# A nanobody against toxin HicA, edit by edit

Let's begin with the starting design, a nanobody that sits against helices, loops and a strand of its target, the toxin HicA. Its binding loops CDR1 and CDR2 make most of the contact, with help from CDR3 and the framework.

Here is the target: MPKLRPEKPTEVIRKLRQLGFEGPFGGGRHPVMRRPQTGKKISVPMHKGQDLPIGTLRAILRAVGISIEEWAKL

And here is the starting nanobody: EVQLVESGGGLVQPGRSLTLSCAASGFEIFIADSGWYRQAPGKQRELVAAIHLQQTNYADSVKGRFTISRDNAKNSIYLQMNSLRPEDTALYYCAATLSPRKPRTYWGQGTQVTVSS

The predicted pose of the binder on its target:
């Protein structure tokens, strides 16, 4: 069974793009990924040189509506 | 190679139910915007139901009667069709669109649904 681990922001963005999200948009520390078909927006908090922690990843997965098993296949 | 294979069509009486299945190969179905389209003779192909992750939508003509679902373990989507009417008679197609920015839509061969007395 896959477990959620901290991930690099670039890897999170890549996976979100596979799911049809575009971006990131916005120049600050709170870039947003948007899915054109639905207008859904996902904030991807980014701090220079830091992986996204597990808690942040859980919130992203919940907002997207994707399971850990599905996320691990991306 | 990407493939979509529909099954479950047939001849049914009005008011009855039917379940269509679409098995995907060559990609993970949950990644795609996928769904069911139908085309009756002399008419344009129309969207019936769509699914992506946890989001679904339906044509107004089928809301409350049809349900789309996905089973990731079987890499398949389904269309449960209840309270069938003669106007639901059509060739039903499974479709999946990968990569919204560079969309490529894959289609199955279609499965016939005929609703008649």
């Amino acid at each position: 069974m896959p477990k959620l681990r901290p991930e690099k922001p670039t890897e999170v963005i890549r996976k979100l793009r596979q799911l049809g999200f575009e971006g990131p948009f916005g120049g600050g520390r709170h870039p947003v990924m948007r899915r054109p078909q639905t207008g859904k927006k996902i904030s991807v908090p980014m701090h220079k040189g830091q992986d996204l922690p597990i808690g942040t990843l859980r919130a992203i997965l919940r907002a997207v509506g994707i399971s850990i098993e599905e996320w691990a296949k991306l | 190679e990407v493939q979509l294979v529909e099954s479950g069509g047939g001849l049914v009486q009005p008011g009855r139910s039917l379940t269509l299945s679409c098995a995907a190969s060559g990609f993970e179905i949950f990644i795609a915007d996928s769904g069911w389209y139908r085309q009756a003779p002399g008419k344009q192909r129309e969207l019936v139901a769509a699914i992506h992750l946890q989001q679904t939508n339906y044509a107004d003509s089928v809301k409350g009667r049809f349900t789309i679902s996905r089973d990731n373990a079987k890499n398949s989507i389904y269309l449960q069709m209840n309270s069938l009417r003669p106007e639901d008679t059509a060739l039903y197609y499974c479709a999946a669109t990968l990569s919204p920015r560079k969309p490529r839509t894959y289609w199955g061969q279609g499965t016939q649904v005929t609703v008649s007395s």

All structures and outcomes here are computed rather than measured, so real binding may differ. Numbering runs sequentially along each chain, not by an antibody scheme.

In CDR1, F30 rests on target E70, K73 and L74, and I31 also touches L74. Binder E28 and D33 form salt bridges with target K73 and R35, respectively. In CDR2, H52 meets target L19 and R35, while L53 and Q54 lie along target V64, G65 and I66. Framework R70 and N72 both engage target E70, and P100 in CDR3 leans on target G20 and Q37.

We compare each mutant with its parent, the best design so far.

## L53->M

We start in CDR2 with L53->M, which is predicted to impair binding. Leucine lies against target V64 and I66, whereas the methionine mutant cannot be placed reliably. Both side chains are hydrophobic, so shape may matter here. We keep leucine.

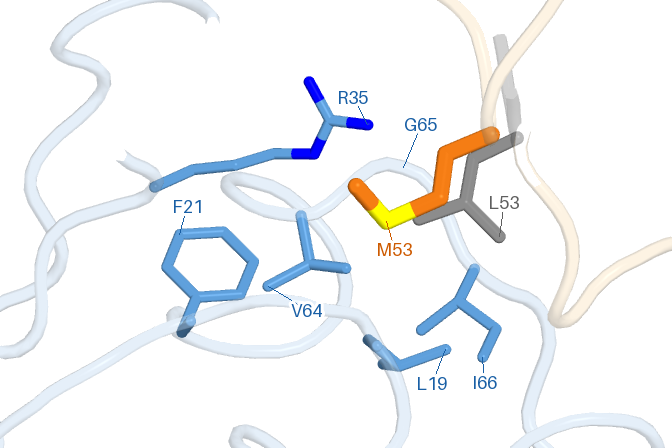
L53->M near target V64, G65 and I66, with the old side chain gray, the new one orange and target residues blue. Each close-up shows one of several predicted models, with close polar atoms joined by dashes; the discussion ignores those that don't recur across predictions.

## D33->E

With D33->E in CDR1, computed binding goes down. Aspartate forms a salt bridge with target R35. Glutamate keeps the charge but adds a carbon, and its placement is uncertain. Perhaps the bridge needs the shorter reach. The parent stands.

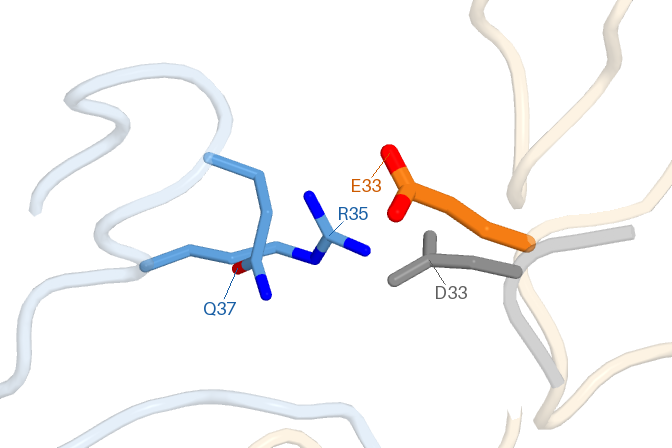
D33->E beside target R35 and Q37.

## I31->P and H52->F

Together, I31->P and H52->F are predicted to impair binding severely. In the parent, I31 touches target L74, while H52 lies against target R35 and hydrogen-bonds to it and to the L19 backbone. The mutant gives no dependable structure, and we cannot divide the blame. We set the pair aside.

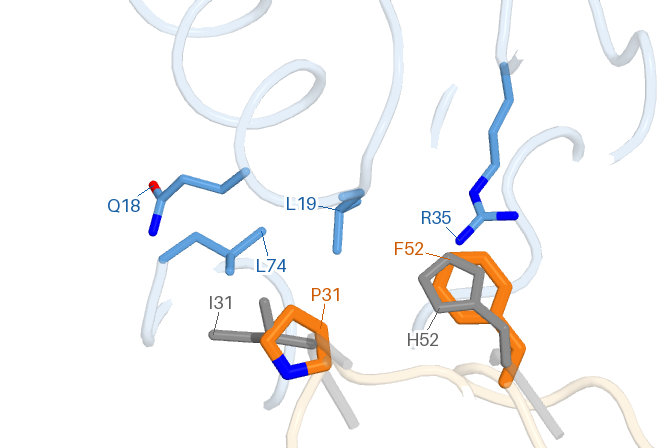
I31->P and H52->F with target Q18, L19, R35 and L74.

## I31->Y and L53->I

Now combine I31->Y with L53->I, and computed binding drops sharply. The original residues meet hydrophobic side chains, target L74 for I31 and target V64 and I66 for L53. A bulky ring or a shifted branch could disturb that fit, but the new contacts are unresolved. Neither edit is kept.

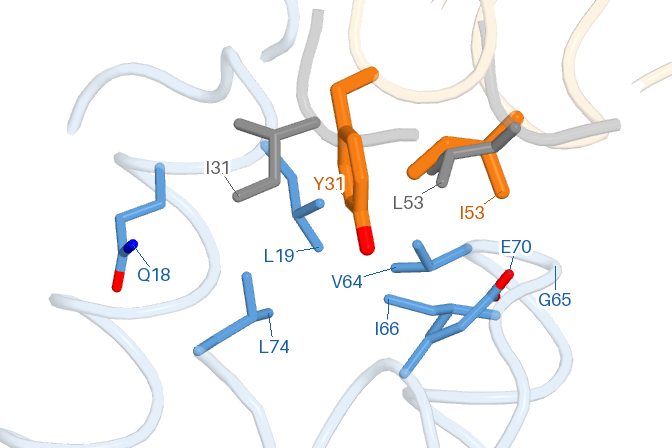
I31->Y and L53->I among target L19, V64, I66 and L74.

## Q55->S

Q55->S leaves computed binding about the same. This CDR2 glutamine only grazes target T38 and K40, and serine makes no lasting contact, so the long side chain probably contributes little. We stay with the parent.

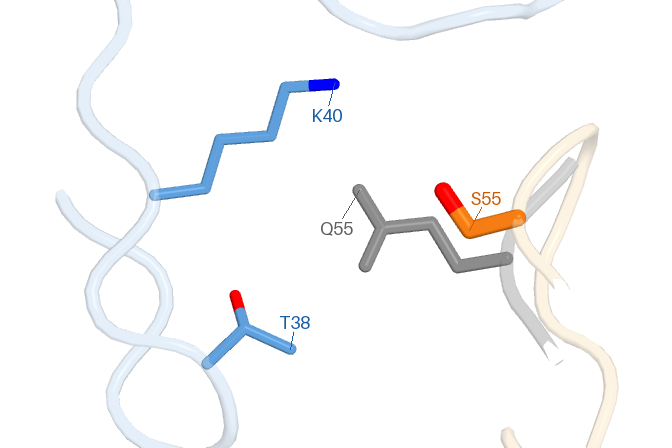
Q55->S near target T38 and K40.

## F30->I and P100->A

Computed binding goes far down when F30->I accompanies P100->A. The pair removes the aromatic ring lying on target E70, K73 and L74, and the proline against target G20 and Q37. With no trustworthy arrangement to inspect, either loss could be responsible. The parent is unchanged.

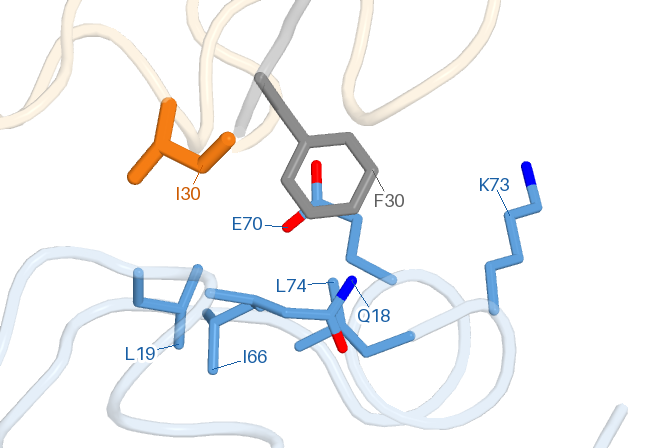
F30->I against target E70, K73 and L74.

## D33->N and H52->Y

D33->N with H52->Y is predicted to impair binding greatly. Both positions face target R35. Asparagine removes the charge behind the salt bridge, and tyrosine replaces histidine with a larger ring. Their placement is unclear, so the lost charge is only one possible cause. We drop this mutant.

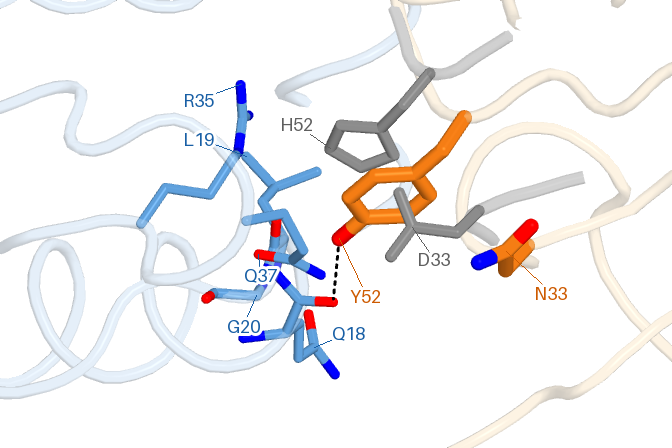
D33->N and H52->Y around target L19, R35 and Q37.

## Q54->R

With Q54->R in CDR2, computed binding goes up sharply. Arginine keeps glutamine's contact with target G65 and adds a salt bridge to target E70. That charge pairing plausibly explains the gain, which comes even as binder L53 loses touch with target V64. This mutant becomes the parent.

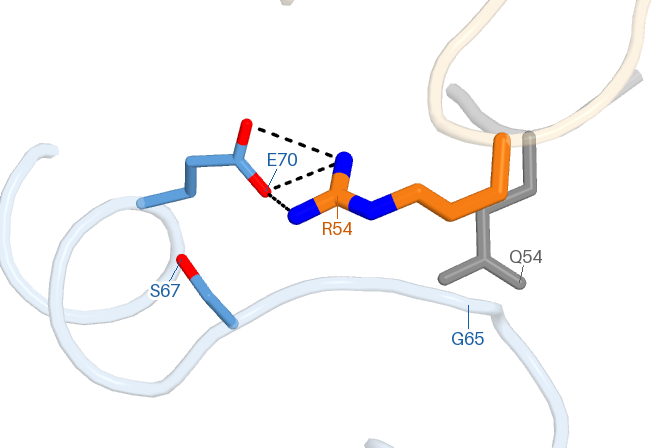
Q54->R beside target G65, S67 and E70.

## Q55->G

Next door, Q55->G is predicted to impair binding severely. Glutamine merely brushes target T38, and the mutant has no reliable placement, so contacts don't explain this. Since serine is tolerated, glycine's flexibility may unsettle CDR2. Glutamine stays.

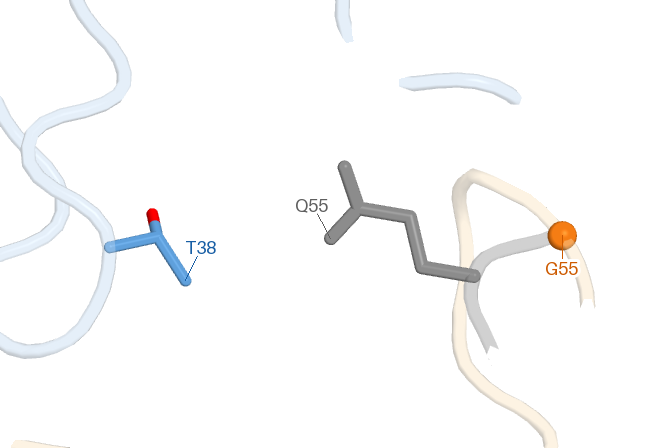
Q55->G near target T38.

## F30->R and D33->I

Take F30->R and D33->I together, and computed binding falls steeply. A positive charge replaces the ring on target E70, K73 and L74, and a hydrophobic side chain replaces the acid paired with target R35. Either could be costly, though the resulting geometry is uncertain. We keep neither.

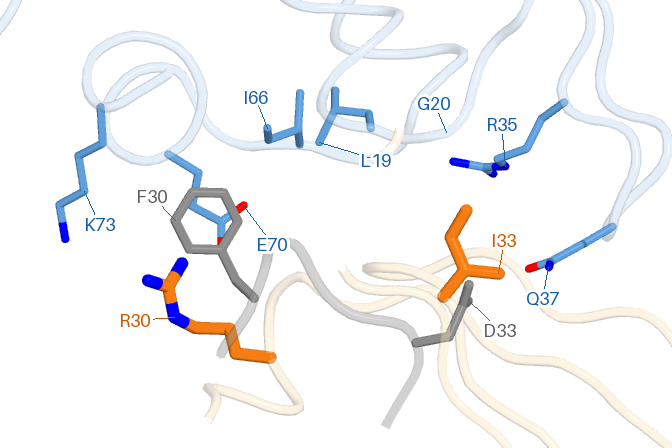
F30->R and D33->I with target R35, Q37, E70 and K73.

## F30->M

On its own, F30->M is predicted to impair binding greatly. Phenylalanine spreads across target E70, K73 and L74, while the methionine mutant finds no convincing fit. Even charged residues have carbon stems, and a flat ring may cover these better than a flexible chain does. F30 remains.

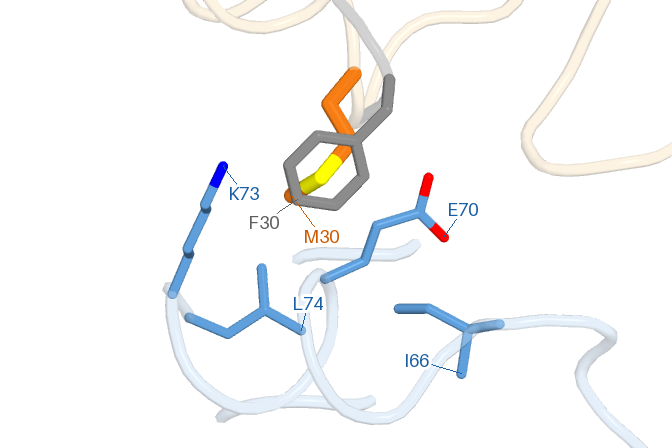
F30->M facing target I66, E70, K73 and L74.

## H52->F

H52->F, this time alone, is predicted to improve binding. Phenylalanine gives up histidine's hydrogen bond to target R35 but still lies against that arginine, a good partner for an aromatic ring. Nearby, binder I31 shifts from target L74 to L19, and binder L53 picks up target V64 and G65.

Better packing seems to outweigh the lost bond, and we carry F52 forward. This casts suspicion on I31->P in the earlier pair, although the parent differs.

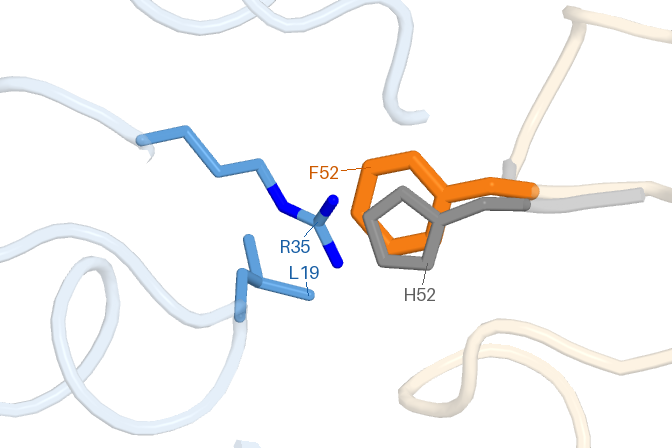
H52->F beside target L19 and R35.

## P100->A and R101->G

In CDR3, P100->A with R101->G sends computed binding up. Neither original residue holds a steady contact in this parent. Afterward, A100 just skims target R17 and Q18, and G101 has no consistent partner, so contacts explain little. A more flexible loop might settle more easily, but we cannot credit either edit alone. Both join the parent.

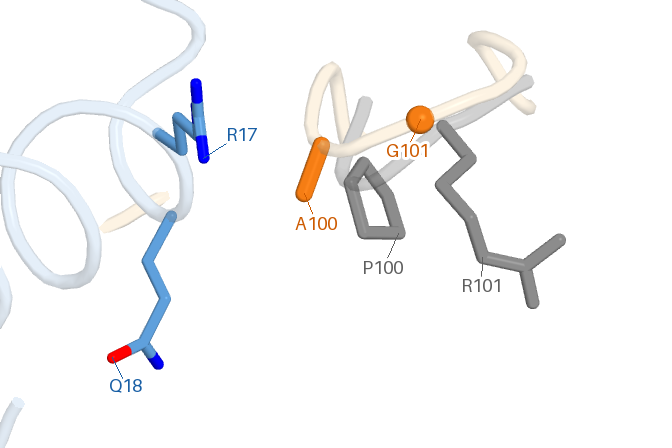
P100->A and R101->G near target R17 and Q18.

## L53->K

Back in CDR2, L53->K is predicted to impair binding severely. Leucine now covers target V64, G65 and I66. The lysine mutant cannot be positioned with confidence, but its charge would probably be poorly accommodated on this nonpolar patch. We discard the edit.

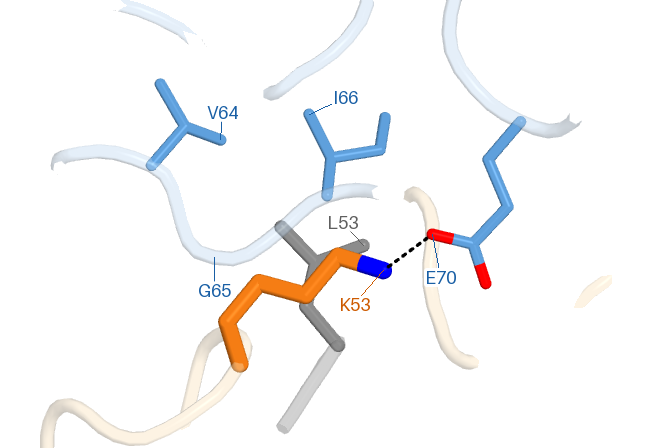
L53->K with target V64, G65, I66 and E70.

## L53->A

Computed binding goes down with L53->A. Alanine keeps leucine's contact with target G65 but loses V64 and I66, suggesting that it is too short for the patch. Binder F30 gains a contact with target L19, apparently without making up the difference. The parent holds.

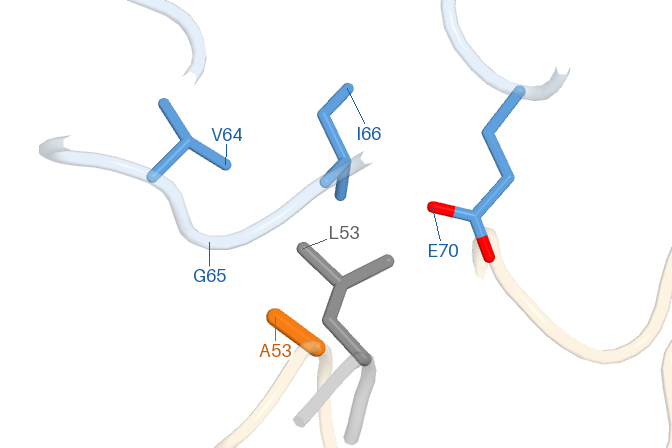
L53->A alongside target V64, G65 and I66.

## L53->I

L53->I by itself is predicted to impair binding. Isoleucine retains target G65 and I66 but misses V64. It matches leucine in size and branches closer to the backbone, so, as with methionine, hydrophobic character alone seems insufficient. Leucine stays.

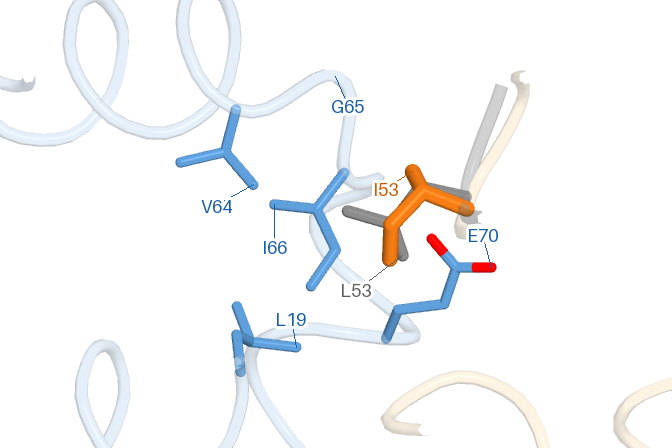
L53->I near target L19, V64, G65 and I66.

## H52->F, Q54->R, P100->A and R101->G together

Our best design carries these four edits, and its computed binding is far above that of the start.

Here is its sequence: EVQLVESGGGLVQPGRSLTLSCAASGFEIFIADSGWYRQAPGKQRELVAAIFLRQTNYADSVKGRFTISRDNAKNSIYLQMNSLRPEDTALYYCAATLSAGKPRTYWGQGTQVTVSS

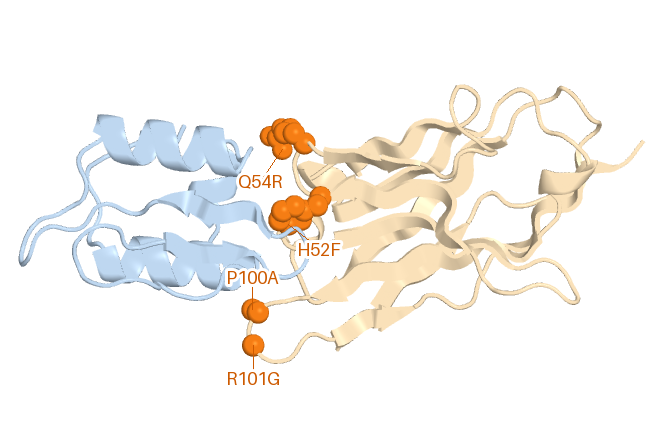
The whole final complex, with the target pale blue, the binder pale orange and the side chains that differ from the start as orange spheres.

So what does HicA want from a binder? The predictions favor aromatic rings at binder positions 30 and 52, with F30 across target E70, K73 and L74, and F52 against target L19 and R35. They favor leucine at 53, spanning target V64, G65 and I66. They also favor matched charges: a short acid at 33 for target R35, and arginine at 54 for target E70, which framework R70 and N72 also engage.

Binder I31 on target L19 and a hydrogen bond from binder S99 to target Q37 complete the modelled interface, though neither position is tested alone. In CDR3, A100 and G101 are favored as a pair, despite making little contact.

For predicted binding, avoid removing the ring at 30, lengthening the acid at 33, or placing glycine at 55. And at 53, avoid shrinking, charging or reshaping the leucine.